The target is a phage tail assembly chaperone from Ralstonia solanacearum.

Target sequence: MSFKIALSETYRAPVEVTLPNEAGEAETSEFTAVFRRCTTTQLTELAEKSPRLVMAEVLAGWDGLVNGDGTAVPVTVDTRAALLEIPQALQALNQSFWTSVSTARAKN

Starting nanobody, numbered sequentially along the chain: QVQLVESGGGLVQVGGSLRLSCVVSGSISSNYPIGWYRQAPGKRREMVADISSSGYPLYAGSVKGRFTISRDNAKKTSYLQMNNVKPEDTGVYYCRLLDLEDYWGQGTQVTVSS

Predicted complex (target, then binder):
Amino acid sequence: MSFKIALSETYRAPVEVTLPNEAGEAETSEFTAVFRRCTTTQLTELAEKSPRLVMAEVLAGWDGLVNGDGTAVPVTVDTRAALLEIPQALQALNQSFWTSVSTARAKN
Amino acid sequence: QVQLVESGGGLVQVGGSLRLSCVVSGSISSNYPIGWYRQAPGKRREMVADISSSGYPLYAGSVKGRFTISRDNAKKTSYLQMNNVKPEDTGVYYCRLLDLEDYWGQGTQVTVSS
């Protein structure tokens, strides 16, 4: 597959979130984040910013995030705010983003 | 050291349009995401839209399709274009740089009349 210089504006990356359930056992959930592509200059600037500010800049949406009744969580300023207020979700999103821009993932 | 000044508020008829502006000034070396909020009397301040430093917008469900947020980084200005306004859009509108504490503007009043 040839490298295409005209890259898509966004791309998808997996997100794994681990939270304790009501019994105190660790449960891992998955969803897909939609991230905005960043230039090298933009990534250098983002590396100095908090995880919350990074997500405000790059998180364009998601797929596979559901409510307790199984309905999809729509992408709005309110739902994004609610998602980012979950500490493990914010951490997982931030890790997914920085992994997605790195070429070193396969070697570690 | 960072100041935000909202402008463009006023009286607008139901179904009408209004454009708000937010000018950022002061000692800041990079562009930040900008959020627009509103507060009606007796209600919580709520975010209606934000825009990333690169110009990618996100909206509250209540305004999506009616409001458009934009920015001009050269002028350090964000715009909120309010179309098809409704009585529930009445309130004081504020802008804020995201994740930079204490950078609220003074607000601009929008009043939607029948």

All structures and binding outcomes described here were computed, not measured.

## Round 1: N31I

Variant N31I behaved in the predictions as an improved binder. Asn31, in the binder's CDR1, had only grazed the target's Lys49. Isoleucine packed against the target's Glu45 and Glu57, and the neighbouring binder residue Ser30 gained a hydrogen bond to Glu45. Even charged side chains have hydrocarbon stems, and isoleucine probably used these as a packing surface. This variant became the reference, the best design so far and the basis for the next mutation.

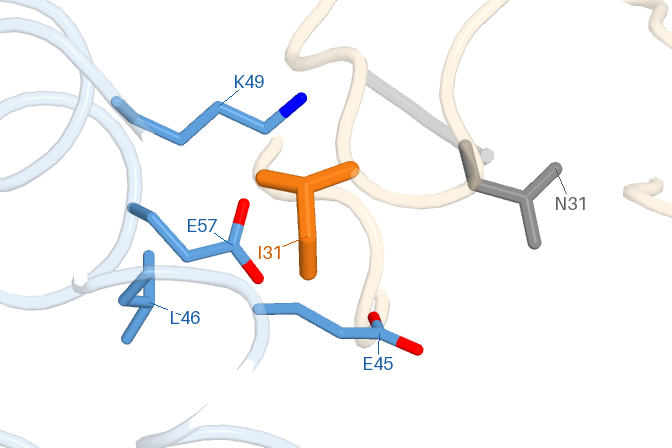
N31I beside target Glu45, Leu46, Lys49 and Glu57, with the old side chain gray, the new one orange and target residues blue. These views use one predicted model apiece and draw its polar contacts as dashes; the text counts only contacts that most of the models share.

## Round 2: Y59H

One would expect the Y59H variant to bind the target much more weakly than the reference. Tyrosine and histidine at this CDR2 position made the same backbone-to-backbone hydrogen bond with the target's Val77, so the local contact did not explain the drop. The losses appeared in CDR1, where Ser30 gave up its bond to target Glu45 and Ile31 its packing on target Glu57. Tyr59 stayed.

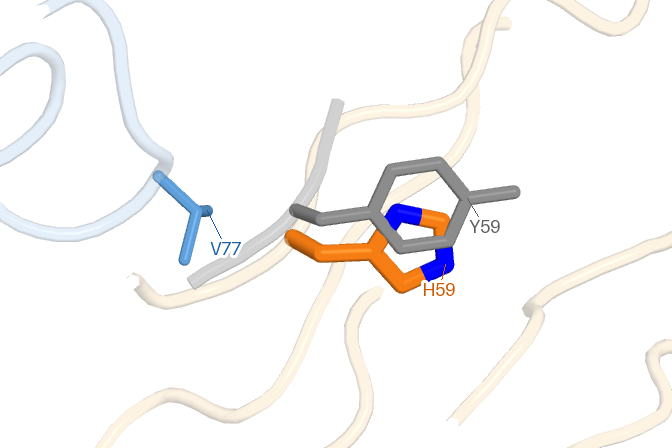
Y59H beside target Val77.

## Round 3: D99W

The D99W mutant was predicted to bind far less avidly than the reference. Asp99, in CDR3, had rested against the target's Leu53, but with tryptophan the binder could not be placed reliably. A large hydrophobic ring might seem a good partner for leucine, yet it adds bulk and removes a negative charge, and either could have mattered. Asp99 was kept.

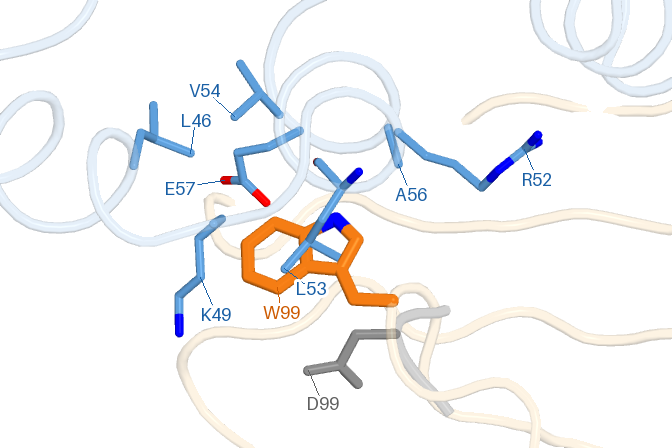
D99W laid onto the earlier design's pose, near target Lys49, Arg52 and Leu53.

## Round 4: L58E

For predicted binding, L58E was detrimental. Leu58 in CDR2 had packed against the target's Val75, Thr76, Val77 and Arg80. With glutamate, the binder adopted a different pose in which this residue touched the target's Pro74 and Thr76. Burying a carboxylate on a largely nonpolar patch is costly, which may explain the shift. The reference retained leucine.

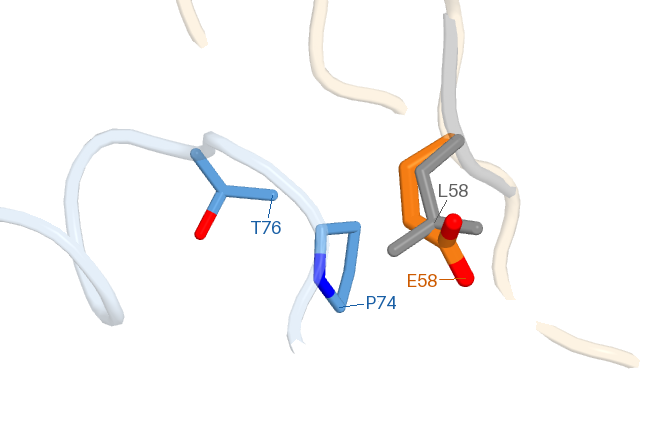
L58E near target Pro74 and Thr76, with the old binder laid onto the new pose.

## Round 5: Y56G

What Y56G did to modelled binding was strengthen it. Tyr56 in CDR2 had packed on the target's Arg36 and Ala60, whereas glycine only brushed Arg36. Lost contacts cannot by themselves explain a gain. Perhaps the ring had hindered the seating of the loop, or glycine allowed a more favourable backbone shape. The new reference carried N31I and Y56G.

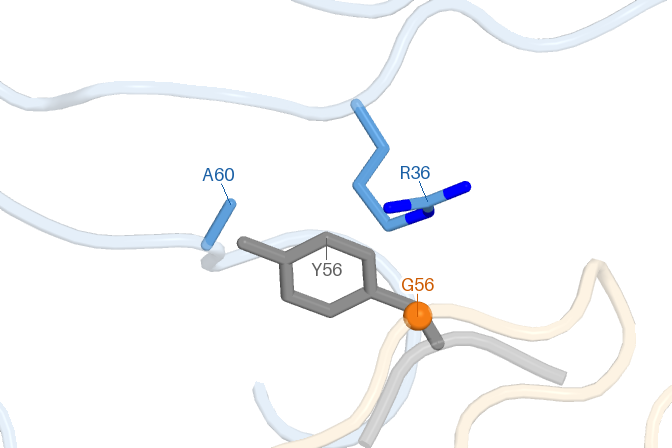
Y56G beside target Arg36 and Ala60.

## Round 6: I31D

Once I31D was made, the binder was expected to grip the target far more loosely than the reference. By now Ile31 packed on the target's Gln42, Glu45 and Glu57 and formed a backbone hydrogen bond with Glu45. The aspartate variant had no dependable docked arrangement. A negative charge between two glutamates would probably be repelled, besides sacrificing nonpolar packing. Ile31 remained.

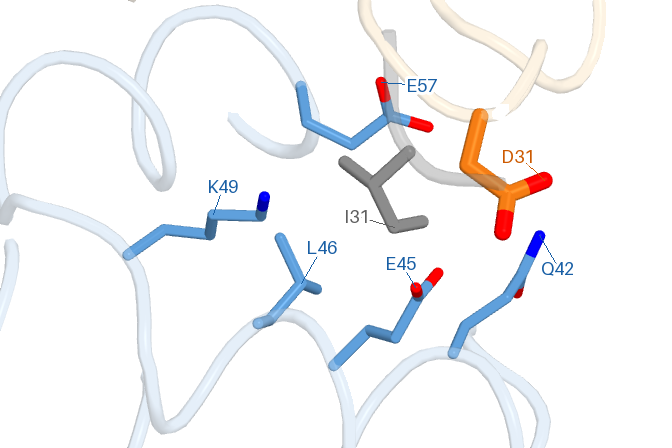
I31D laid onto the earlier design's pose, near target Gln42, Glu45 and Glu57.

## Round 7: S54R

Variant S54R behaved computationally as a binder about equivalent to the reference. Ser54 in CDR2 had made only glancing contact with the target's Arg36, Gln42 and Glu57. Arginine hydrogen-bonded to the target's Arg37 backbone and to Gln42, on which it also packed. The cost of ordering and desolvating a long, charged side chain may have cancelled these gains. The mutation was not carried forward.

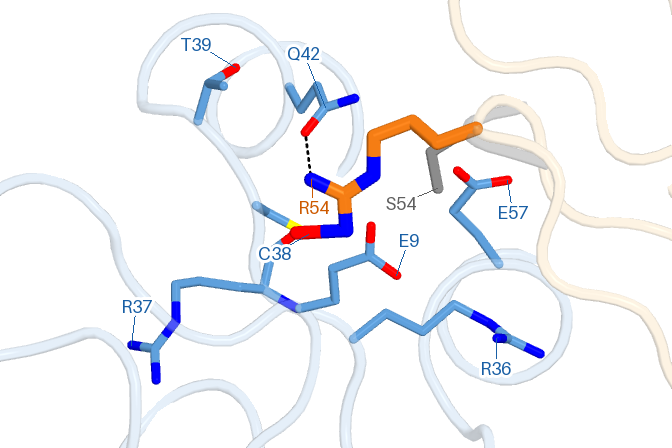
S54R near target Arg36, Arg37, Gln42 and Glu57.

## Round 8: D50E

One would expect D50E to leave the binder attached much more weakly than the reference. Both Asp50 in CDR2 and its glutamate replacement formed a salt bridge with the target's Arg80, so the contacts gave no explanation. The extra methylene group may have strained the geometry, suggesting that length mattered as well as charge. Aspartate was retained.

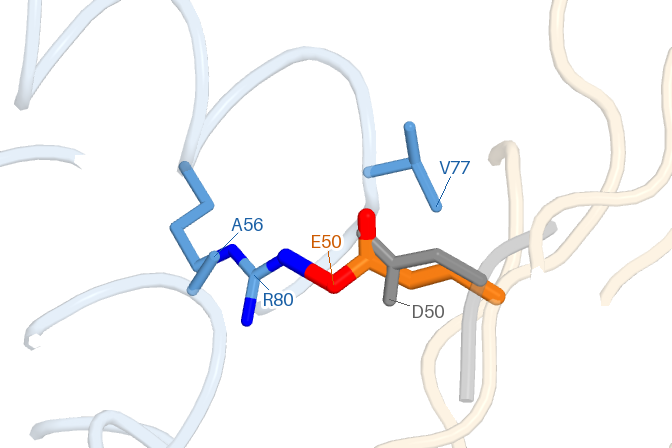
D50E beside target Ala56, Val77 and Arg80.

## Round 9: D99N

The D99N mutant should, by the calculation, bind far less avidly than the reference. Aspartate had packed on the target's Leu53, while asparagine left the complex without a trustworthy pose. Asparagine is nearly the same size, so bulk could not account for both this result and D99W. Both removed the negative charge, which may have complemented the target's nearby Lys49 and Arg52, although Asp99 showed no salt bridge. The reference was unchanged.

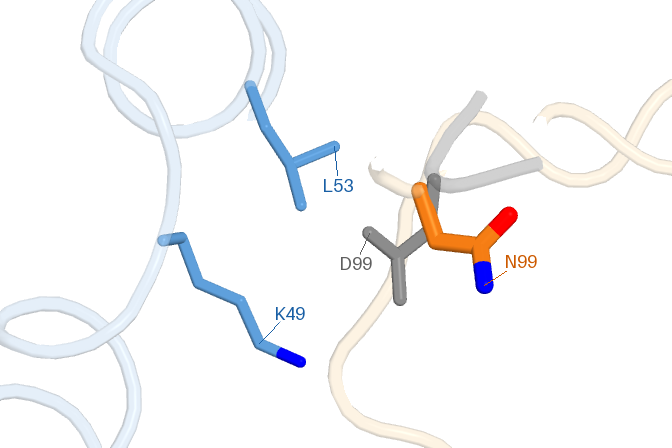
D99N laid onto the earlier design's pose, near target Lys49 and Leu53.

## Round 10: D50S, L58F and Y59D

Together, D50S, L58F and Y59D were strongly detrimental to predicted binding. In the reference, Asp50 had paired with target Arg80, Leu58 had covered target Val75, Thr76, Val77 and Arg80, and Tyr59 had bonded to the target's Val77 backbone. No convincing pose emerged for the triple mutant. Serine cannot form a salt bridge and phenylalanine needs more room than leucine, but the blame could not be assigned to one mutation. None was kept.

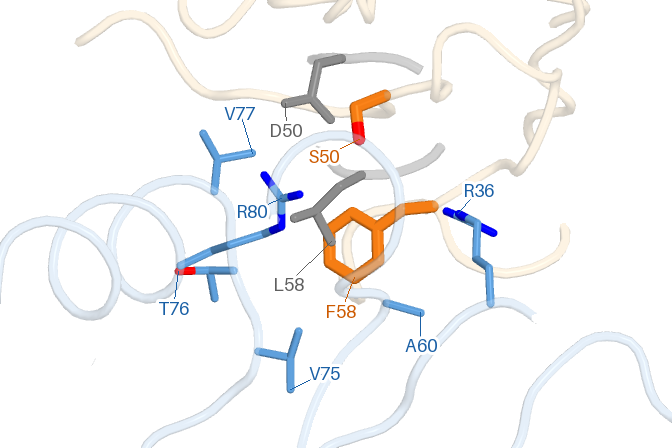
L58F and D50S with target Val75, Thr76, Val77 and Arg80.

## Round 11: I31Y

What I31Y did to computed binding was weaken it greatly. Tyrosine packed on the target's Thr41, Gln42 and Glu45, but lacked isoleucine's contact with Glu57 and its backbone bond to Glu45. Binder Pro33 gained packing on Glu57, while binder Ser29 and Ser30 lost their hydrogen bonds to target Lys49 and Glu45, respectively. The large ring probably displaced CDR1. Isoleucine stayed.

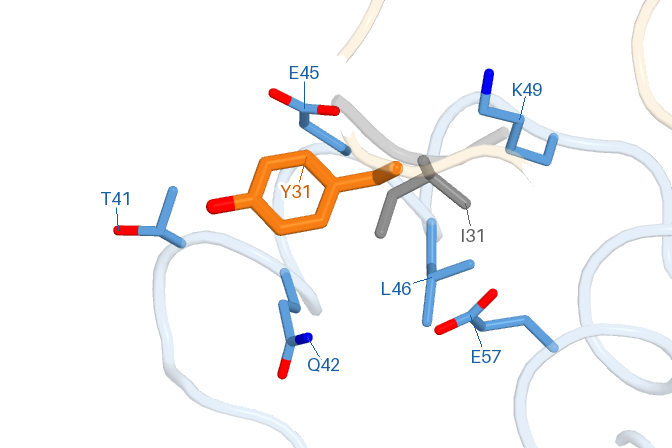
I31Y near target Thr41, Gln42, Glu45 and Glu57.

## Round 12: I31F

With I31F made, the binder was predicted to grip more loosely than the reference. Phenylalanine preserved packing on the target's Gln42, Glu45 and Glu57 and added Leu46. However, the backbone bond to Glu45 disappeared, as did the bond from binder Ser29 to target Lys49. The penalty was smaller than with tyrosine, but the series suggested that a compact nonpolar side chain best combined packing with the loop's hydrogen bonds. Ile31 was again retained.

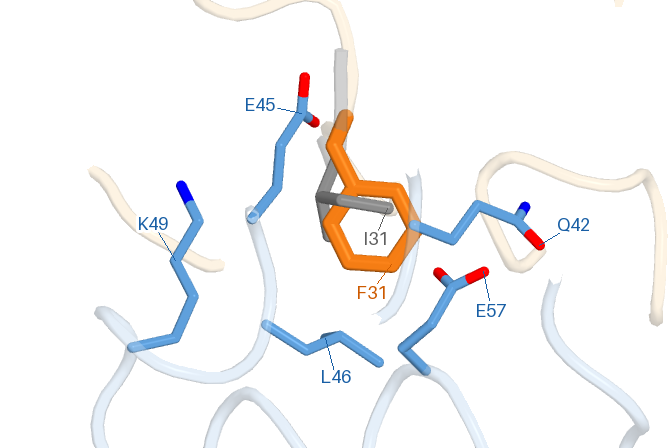
I31F near target Gln42, Glu45, Leu46 and Glu57.

## Round 13: L58Y

Variant L58Y behaved in the model as a severely compromised binder. Leucine had fitted against the target's Val75, Thr76, Val77 and Arg80, whereas the tyrosine variant could not be docked with confidence. Together with L58E and the combination containing L58F, this suggested a site suited to a medium-sized aliphatic residue. Leu58 remained.

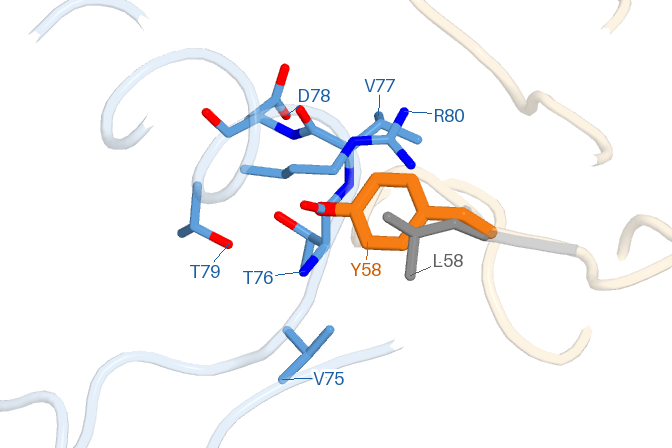
L58Y laid onto the earlier design's pose, near target Val75, Thr76, Val77 and Arg80.

## Round 14: S53Y

One would expect the S53Y variant to bind more weakly than the reference. Ser53 in CDR2 had hydrogen-bonded to the target's Glu57 through both backbone and side chain. Tyrosine kept only the backbone bond, presumably because its hydroxyl lay too far out to reach the same carboxylate. Serine was kept.

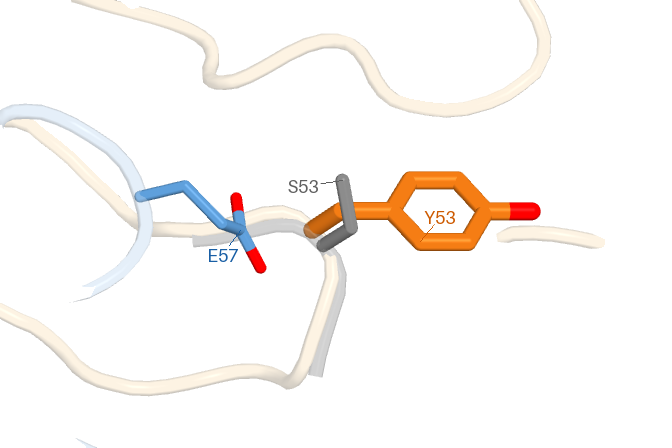
S53Y beside target Glu57.

## Round 15: Y59L

The Y59L mutant was predicted to bind about as avidly as the reference. Like tyrosine, leucine maintained the backbone-to-backbone hydrogen bond with the target's Val77. An aromatic ring thus appeared unnecessary, although histidine had shown that the shared bond did not make all side chains interchangeable. The reference kept Tyr59.

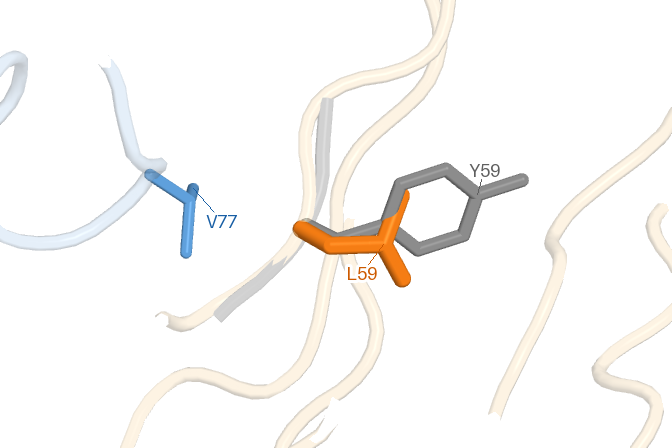
Y59L beside target Val77.

## Round 16: P33T, G56Y and L100S

For modelled binding, the combination of P33T, G56Y and L100S was detrimental. In CDR1, Thr33 exchanged proline's packing on target Leu53 for a hydrogen bond to target Glu57. Tyr56 again packed on the target's Arg36 and Ala60, where glycine had only skimmed Arg36. Neither leucine nor serine at CDR3 position 100 made steady contact, though binder Asp99 gained packing on target Arg52. Restoring Tyr56 undid the gain of round 5 and was a plausible culprit, but was not isolated here. The set was discarded.

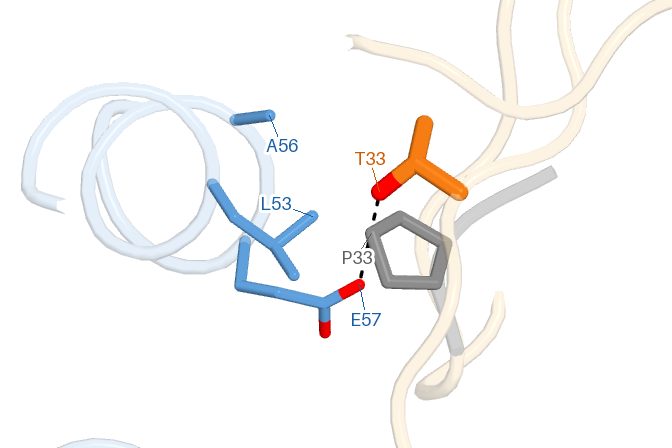
P33T beside target Leu53, Ala56 and Glu57.

## Round 17: P33T, L100S and E101P

What P33T, L100S and E101P together did to predicted binding was strengthen it. Where Pro33 had packed on target Leu53, Thr33 packed on target Ala56 and bonded to Glu57 through both backbone and side chain. Threonine supplies a backbone NH and a hydroxyl, both absent from proline. Ser100 lightly touched the target's Ser50, Arg52 and Leu53, where leucine had made no steady contact. Neither glutamate nor proline at 101 engaged the target consistently, though proline may have shaped CDR3.

Elsewhere in the binder, Ser29 gained a hydrogen bond to target Glu45, Ile31 a backbone bond to target Lys49, and framework Met47 packing on target Ala81, while Asp99 lost its packing on target Leu53. This design differed from round 16 in having both Gly56 and Pro101, so no single mutation could be credited. All three mutations were kept.

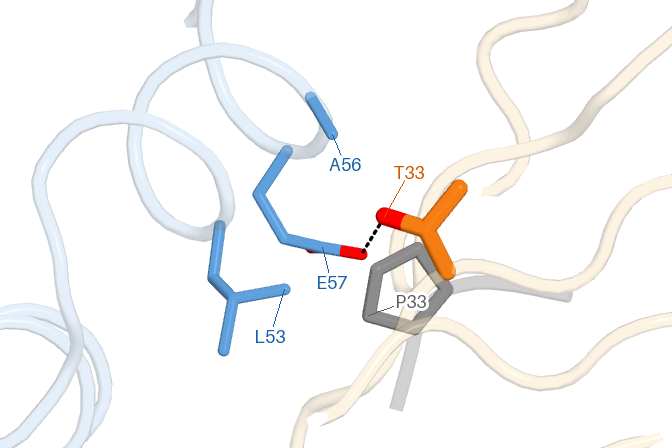
P33T with target Leu53, Ala56 and Glu57.

## The resulting design

The best design overall carried N31I, P33T, Y56G, L100S and E101P. It was predicted to bind far better than the starting nanobody, with a confidently modelled interface.

Final sequence: QVQLVESGGGLVQVGGSLRLSCVVSGSISSIYTIGWYRQAPGKRREMVADISSSGGPLYAGSVKGRFTISRDNAKKTSYLQMNNVKPEDTGVYYCRLLDSPDYWGQGTQVTVSS

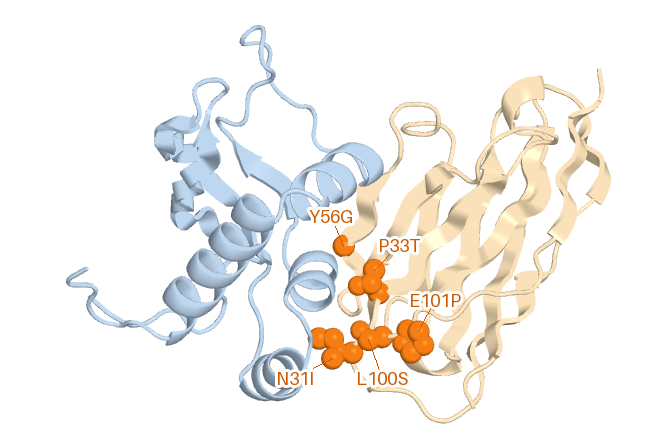
The final complex, with the target pale blue, the binder pale orange and side chains that differ from the start as orange spheres.

## What the target wants

In CDR1, the predictions favoured a compact hydrophobic residue at binder position 31, packing on the target's Gln42, Glu45, Leu46, Lys49 and Glu57. Acidic and aromatic replacements fared worse. Small hydroxyl residues supplied the surrounding hydrogen bonds: binder Ser29 and Ser30 to target Glu45, and binder Thr33 and Ser53 to target Glu57, although Thr33 was tested only in combinations.

Around the target's Val77 and Arg80, the predictions favoured aspartate over glutamate at binder position 50, and leucine over charged or aromatic residues at 58, with binder Met47 packing alongside. Position 59 bonded through its backbone and tolerated tyrosine or leucine, but not histidine. Glycine was preferred to tyrosine at 56, and arginine at 54 brought no clear benefit.

In CDR3, the predictions favoured keeping Asp99 and avoiding tryptophan or asparagine there. In the final model, its backbone bonded to the target's Arg52, which also formed a salt bridge with binder Asp102 and lay close to the like-charged binder Arg96. Throughout, well-fitted side chains that preserved hydrogen bonds were favoured over added bulk.